Side-chain changes in a minibinder against a Sel1 repeat protein

The target was a Sel1 repeat-containing protein from Succinivibrio, possibly a single domain of it, with this sequence: MIRTLSKVISLVLCTMSFMSAADDKNEHELPVEQCNQNSAEACEHIGMYYTNVVGDDSKALLFFQKGCELNAKESCTFSGNIFSYGVVVDKDMEKALNYYEKGCELKDGIACNLLGSFYENGENVDKDQKKAFYYYTRACNEGDWAQACETLKEISEK

The starting design was a helical minibinder of 89 residues: SNEEGKLAHFATFVDYILNDYVTGKITLEEAVEKLRQAGKTPEQKEFGDILIELLEENAEIIKKDPKALKKFVKKLDEILEKIIERINQ

This is the structural model for those sequences.
């Protein structure tokens, strides 16, 4: 029983972290108790459900922030997005950069690539080509972010 | 928050889907299904529909050629900017 339940719970959390939130599933099937017990994967799954299925970014932010505290890398990136663009909160680029920096530290390729792009173009931050190169390198090498790998090839061919 | 911010947030979700496709973590059919079911605002649905059409037309080349992938993403960014400009009218 315990091994069977463990396999079922692990499979459900794994597939929900990876799978599309294609169905309008019932909110009471969300792993809220597991998130309350500090499962990073459960918190991120709930955040993804609220942003992608329900469209409630206020609730999504609560679960993404906890997911990020628990080192779910995409949760950090989506928290940064919410502050960067002022989704349901006032825009706060300082908070956004802190979340993206943590996402990048956790090897989220898009977080590293976003930081690279911000410093390359000077969007909401001062332009800094050395920081842009640093973050694109992390996106490619640590984040498995195909676009950043091509950006680095383009830079090195100059 | 404003609709511009919601559209930009949605575009980040799109970027995850595209990278999962080109790195082989999901199939084209899985990528299209994820895009079709996302998007809650009219602007998000508009961008998603345009993206699905372009993705299906370019799927093989963007997976095979990283330069084609970057050009494809730049084209999507330009379309997104046009939608954002209409929102801000």
């Amino acid at each position: 029983m315990i091994r069977t339940l463990s396999k079922v719970i692990s499979l459900v959390l794994c597939t929900m972290s990876f799978m599309s939130a294609a169905d309008d599933k019932n909110e009471h099937e969300l792993p809220v108790e597991q998130c309350n017990q500090n499962s990073a994967e459960a918190c991120e799954h709930i955040g993804m459900y609220y942003t992608n299925v329900v469209g409630d970014d206020s609730k999504a932010l609560l679960f993404f922030q906890k997911g990020c505290e628990l080192n779910a890398k995409e949760s950090c990136t989506f928290s940064g997005n919410i502050f960067s663009y002022g989704v349901v909160v006032d825009k706060d680029m300082e908070k956004a950069l802190n979340y993206y920096e943590k996402g990048c530290e956790l090897k989220d390729g898009i977080a590293c690539n976003l930081l690279g792009s911000f410093y390359e173009n000077g969007e909401n931050v001062d332009k800094d080509q050395k920081k842009a190169f640093y973050y694109y390198t992390r996106a490619c090498n640590e984040g498995d972010w195909a676009q950043a790998c091509e950006t680095l090839k383009e830079i090195s061919e100059k | 928050s404003n609709e511009e911010g919601k559209l930009a947030h949605f575009a980040t979700f799109v970027d995850y889907i595209l990278n999962d496709y080109v790195t082989g973590k999901i199939t084209l059919e899985e990528a299209v299904e994820k895009l079709r079911q996302a998007g809650k605002t009219p602007e998000q649905k508009e961008f998603g529909d345009i993206l699905i059409e372009l993705l299906e037309e370019n799927a093989e080349i963007i997976k095979k050629d990283p330069k084609a992938l970057k050009k494809f993403v730049k084209k999507l960014d330009e379309i997104l900017e046009k939608i954002i400009e209409r929102i801000n009218q």

All structures and outcomes here were computed, and none was measured in the laboratory.

The binder rested on the target through its first and fourth helices. On the first, Ala8 touched target Tyr85, His9 hydrogen-bonded to target Thr51, and Asp15, Tyr16 and Asn19 gathered around target Trp145. In the following loop, Lys25 formed a salt bridge with target Asp144. The fourth helix lay along target Gln147, Glu150, Thr151 and Glu154. Each variant was made from the best design so far, called the template, and compared with it.

1. The first variant had asparagine in place of Tyr16, whose ring lay against target Glu74, Phe78, Asp108, Ile110 and Trp145, with a hydrogen bond to Asp108. Carrying this change, the modelled complex appeared far less stable than the template. No reliable binding position emerged, probably because a small amide could not fill the space left by the ring.

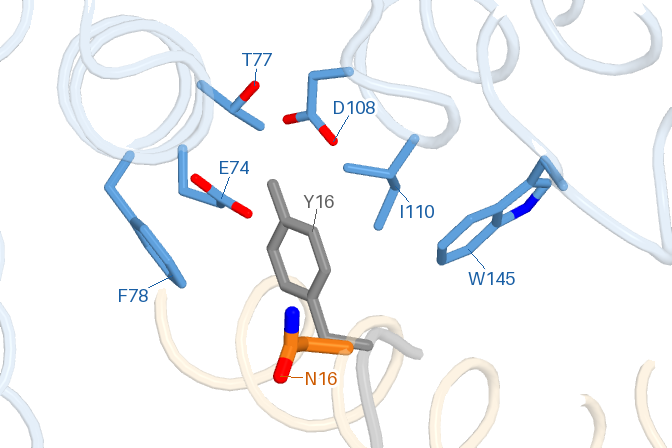
Asparagine (orange) in place of Tyr16 (gray), overlaid on the template's pose, with target residues including Phe78, Asp108 and Trp145 in blue. Throughout, dashed lines are the polar contacts of just the one model drawn; a bond that most other predictions lack is treated as absent in the text.

2. Leucine went in place of Asp15, which touched target Ile110 and Trp145. The change was predicted to weaken binding. The binder shifted, the leucine met target Ile9 and Leu13, and binder Tyr16 and Asn19 lost their respective contacts with target Trp145 and Ala146. The hydrophobic side chain may have drawn the helix out of position.

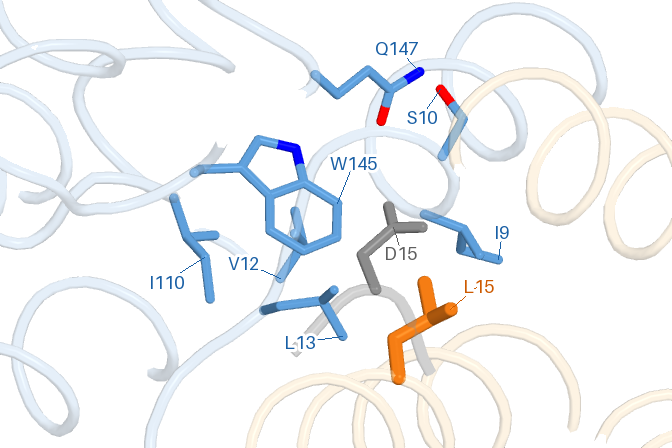
Leucine in place of Asp15, with target Ile9, Leu13, Ile110 and Trp145.

3. This variant had tryptophan in place of Asn19, which touched target Trp145 and hydrogen-bonded to the backbone of Asp144 and Ala146 on either side. The model suggested that this hindered recognition of the target. The new ring met target Val12 and Trp145, but the binder moved, losing those bonds and its Lys25 salt bridge. A compact amide seemed better matched to this stretch of backbone.

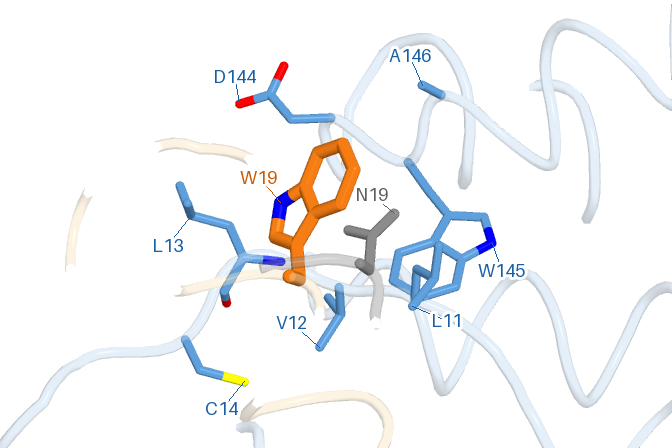
Tryptophan in place of Asn19, with target Val12, Asp144, Trp145 and Ala146.

4. Isoleucine was put in place of Asp15, next to target Ile110 and Trp145. Given this change, the model expected greatly diminished binding, and it could not place the binder with confidence. Losing the charge may have mattered, and isoleucine's branching near the backbone may have added a poor fit.

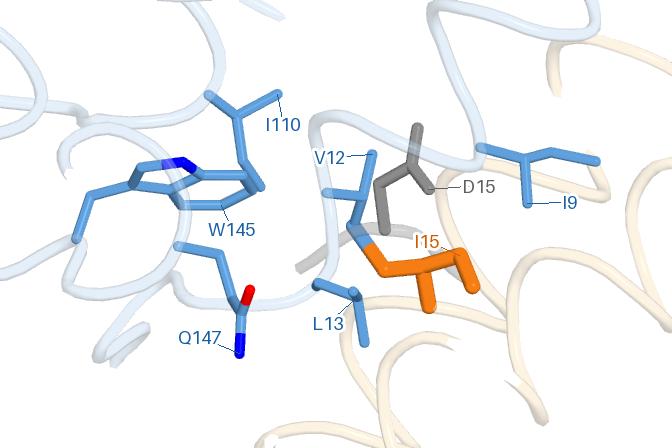
Isoleucine in place of Asp15, with target Ile9, Leu13, Ile110 and Trp145.

5. Tyrosine in place of Asp15 brought an aromatic ring to the same site by target Ile110 and Trp145. With it, the predicted complex looked much less stable than the template. No dependable pose was found, suggesting that hydrophobic neighbours did not make this a pocket for a large ring.

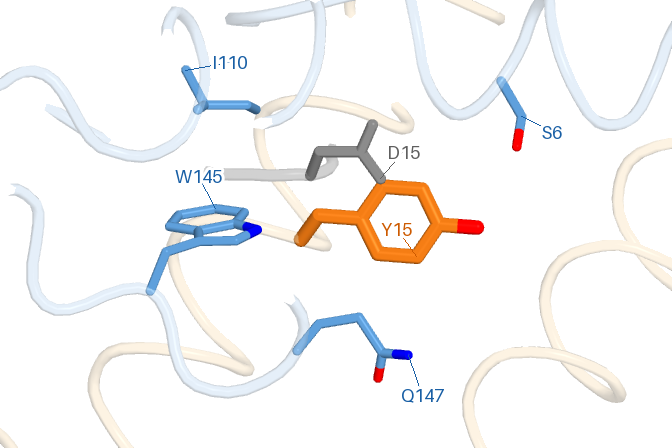
Tyrosine in place of Asp15, with target Ser6, Ile110, Trp145 and Gln147.

6. Tryptophan went in place of Asn2, which began the first helix and had no lasting contact with the target. This sharply weakened predicted binding and left the binder's position uncertain. The contacts did not explain the loss.

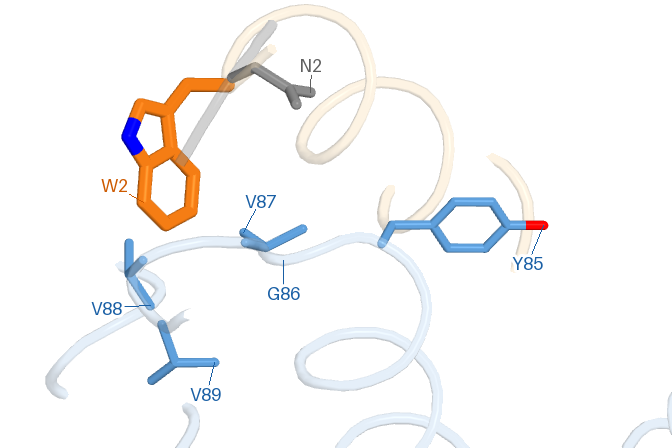
Tryptophan in place of Asn2, overlaid on the template's pose, with target Tyr85 through Val89.

7. Methionine was tried in place of Ser1, which only grazed target Val87. The model suggested little effect on recognition, and the template was retained. The methionine found no regular partner. As the binder shifted, its Asn2 met target Val87 and its Thr12 met target Phe78, perhaps offsetting the loss of its His9 hydrogen bond.

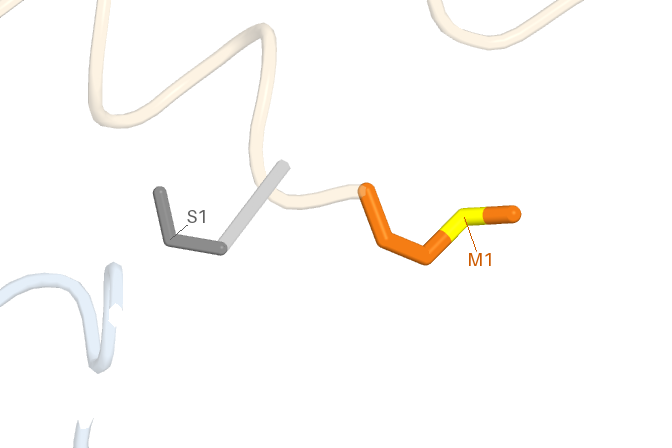
Methionine in place of Ser1, with the old binder overlaid on the new pose and no target residue near enough to draw.

8. This variant had valine in place of Leu51, a third-helix residue with no persistent target contact. The model expected improved binding, and the variant became the template. The valine also stayed off the target, but the pose adjusted and binder Thr12 met target Phe78. That contact had also appeared with Met1 without a benefit, so the cause was unclear; altered packing within the binder was one possibility.

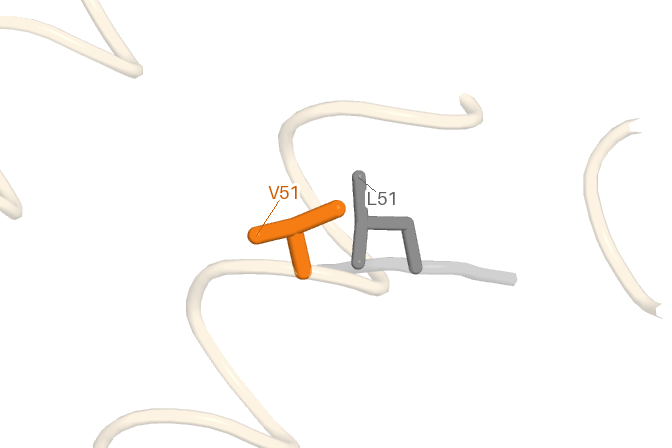
Valine in place of Leu51, with no target residue near enough to draw.

9. Phenylalanine went in place of Asp15, which still lay against target Ile110 and Trp145. Carrying it, the computed complex appeared far less stable than the template. The ring merely brushed those residues, and in the shifted pose binder Tyr16 lost target Trp145. The change apparently disturbed a neighbour while contributing little itself.

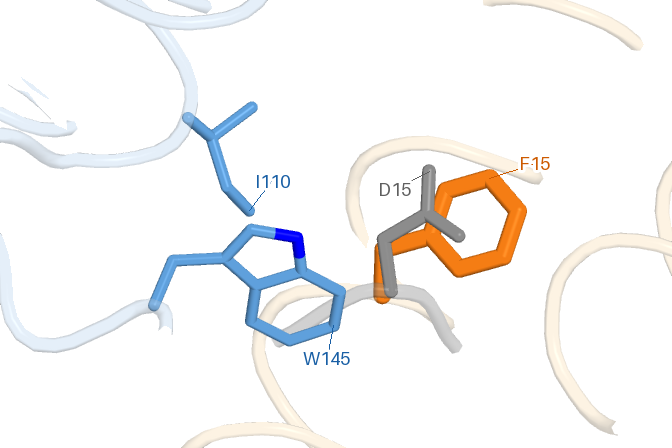
Phenylalanine in place of Asp15, with target Ile110 and Trp145.

10. Leucine was put in place of His9, which in this template rested against target Thr51, Phe78 and Ile82. The change strengthened predicted binding and was carried forward with Val51. The leucine settled against target Asn81, Ile82 and Val87, a largely nonpolar patch that probably suited it better than histidine. The binder also moved: its Lys6 gained a hydrogen bond to the backbone of target Gly55 and a salt bridge with target Asp57, and its Gly39 bonded backbone to backbone with target Asn52.

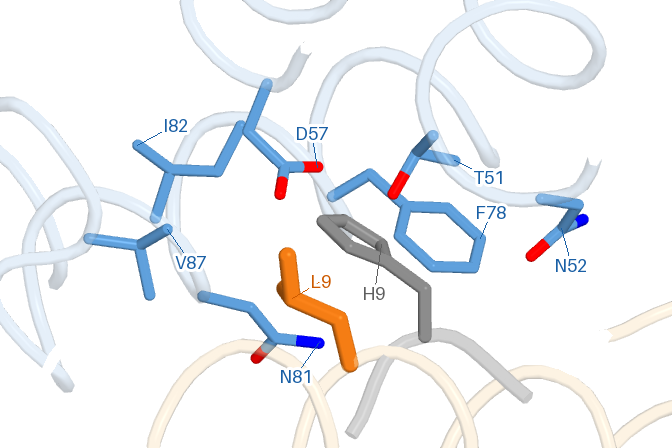
Leucine in place of His9, with target Thr51, Phe78, Asn81, Ile82 and Val87.

11. Valine was tried in place of Leu9, which touched target Asn81, Ile82 and Val87. The model suggested that recognition was essentially unaffected, so leucine stayed. The valine lay against target Phe78 and Asn81, and binder Phe13 also reached that phenylalanine. The site seemed able to accommodate a smaller aliphatic group.

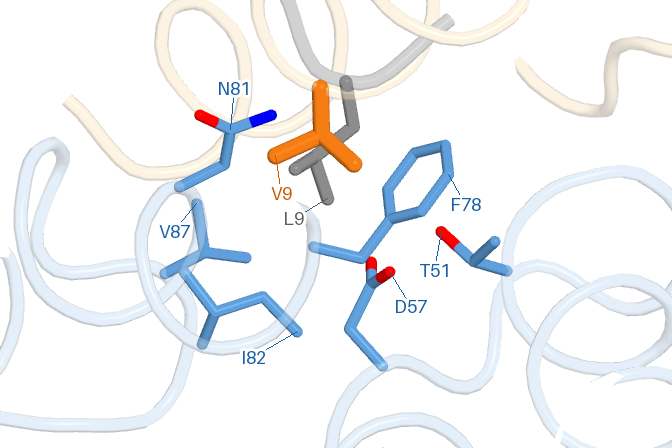
Valine in place of Leu9, with target Phe78, Asn81, Ile82 and Val87.

12. This variant had alanine in place of Asp15, whose partner was now target Trp145. Given this change, expected binding was greatly diminished. Alanine still touched that tryptophan, so the contacts offered no explanation. Since small and large replacements had all fared worse, the carboxylate itself probably mattered.

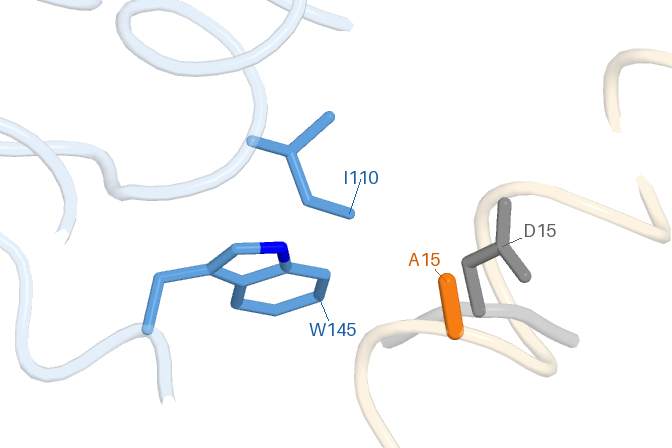
Alanine in place of Asp15, with target Ile110 and Trp145.

13. Alanine went in place of Lys40, a loop residue lying against target Val54 and Gly55. With this change, the modelled complex appeared more stable than the template, and Ala40 joined Leu9 and Val51. The alanine only skimmed target Thr51 through Gly55, while binder Lys70 added packing against target Glu154. Removing a long, charged side chain may have let the loop sit more comfortably.

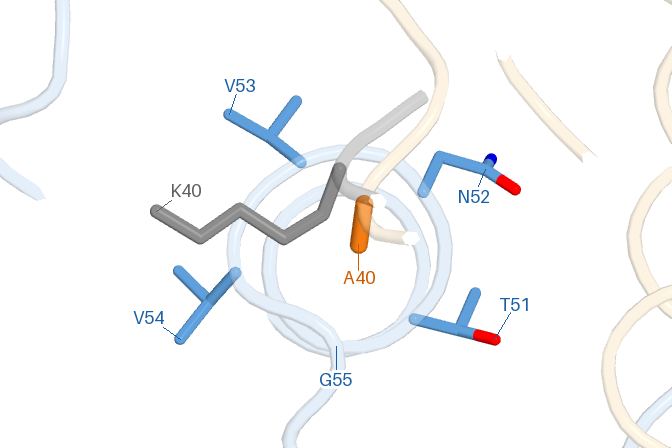
Alanine in place of Lys40, with target Thr51 through Gly55.

14. Glutamate was put in place of Leu9, the neighbour of target Asn81, Ile82 and Val87. This was predicted to weaken binding. The glutamate touched target Phe78 and hydrogen-bonded to target Asn81 but gave up the isoleucine and valine contacts. The new bond probably could not repay the lost packing and the cost of partly burying a charge.

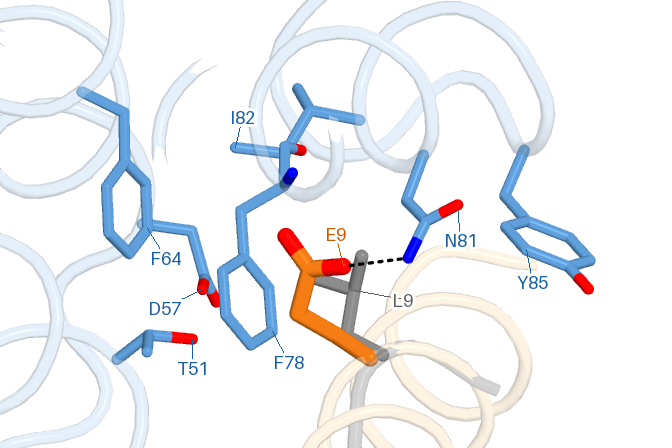
Glutamate in place of Leu9, with target Asp57, Phe78, Asn81 and Ile82.

15. Glutamine was tried in place of Asn2, which now lightly brushed target Val87 and Val88. The model suggested no real effect on recognition, and the template stood. The glutamine hydrogen-bonded to the backbone of target Gly86 and Val88, and further packing appeared elsewhere, including binder Leu9 against target Tyr85. Bonds at an interface edge may earn little because water competes for them.

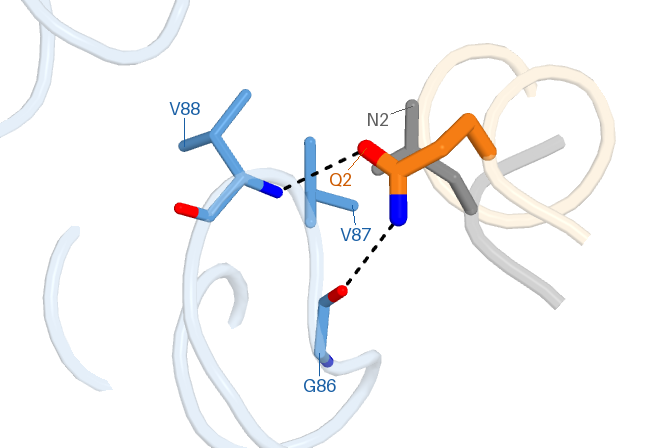
Glutamine in place of Asn2, with target Gly86, Val87 and Val88.

16. Asparagine went in place of Gln37, a second-helix residue that just reached target Val53. The model expected roughly unaltered binding, and the change was not kept. The shorter amide made the same glancing contact, which presumably contributed little in either form.

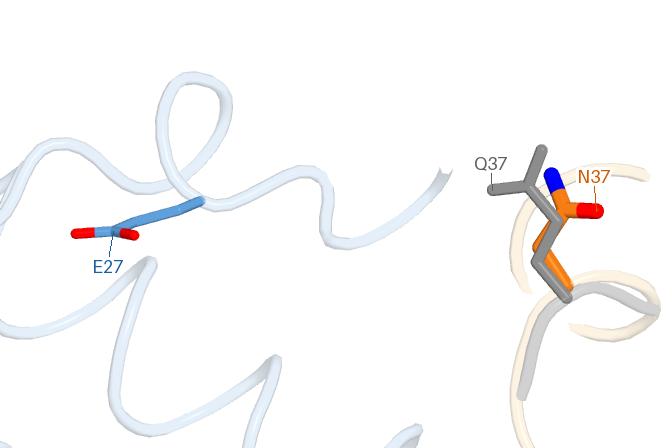
Asparagine in place of Gln37, with target Glu27.

The best design overall had leucine in place of His9, alanine in place of Lys40 and valine in place of Leu51. It was predicted to bind far better than the starting design, through a confidently modelled interface.

Its sequence was: SNEEGKLALFATFVDYILNDYVTGKITLEEAVEKLRQAGATPEQKEFGDIVIELLEENAEIIKKDPKALKKFVKKLDEILEKIIERINQ

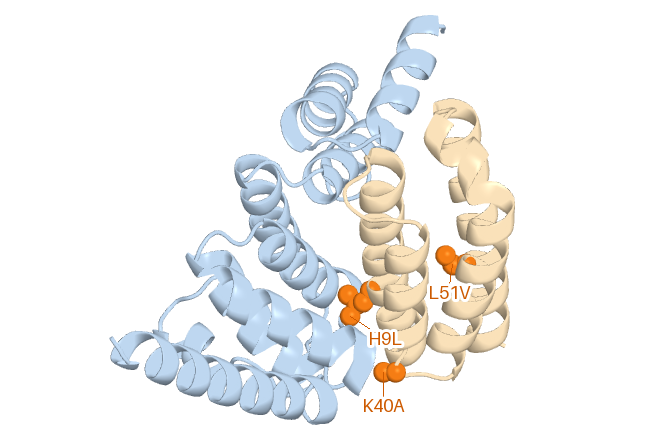
The whole final complex, with the target pale blue, the binder pale orange and the side chains that differ from the start as orange spheres.

Against this target, the predictions favored an interface carried by the binder's first helix. They preferred tyrosine at 16, packed among target Phe78, Ile110 and Trp145 and hydrogen-bonded to target Thr77 and Asp108. Alongside it they favored aspartate at 15, asparagine at 19 to bond with the target's backbone, and an aliphatic leucine or valine at 9. A small side chain at 40 was preferred, as was valine at 51, away from the interface. Binder Lys6, Lys25 and Lys70 paired with target Asp57, Asp144 and Glu154, respectively, although no variant tested their contribution. The predictions argued against trading Tyr16 for a small polar residue, replacing Asp15 with a nonpolar or aromatic one, putting a negative charge at 9, or placing bulky tryptophan at 2 or 19.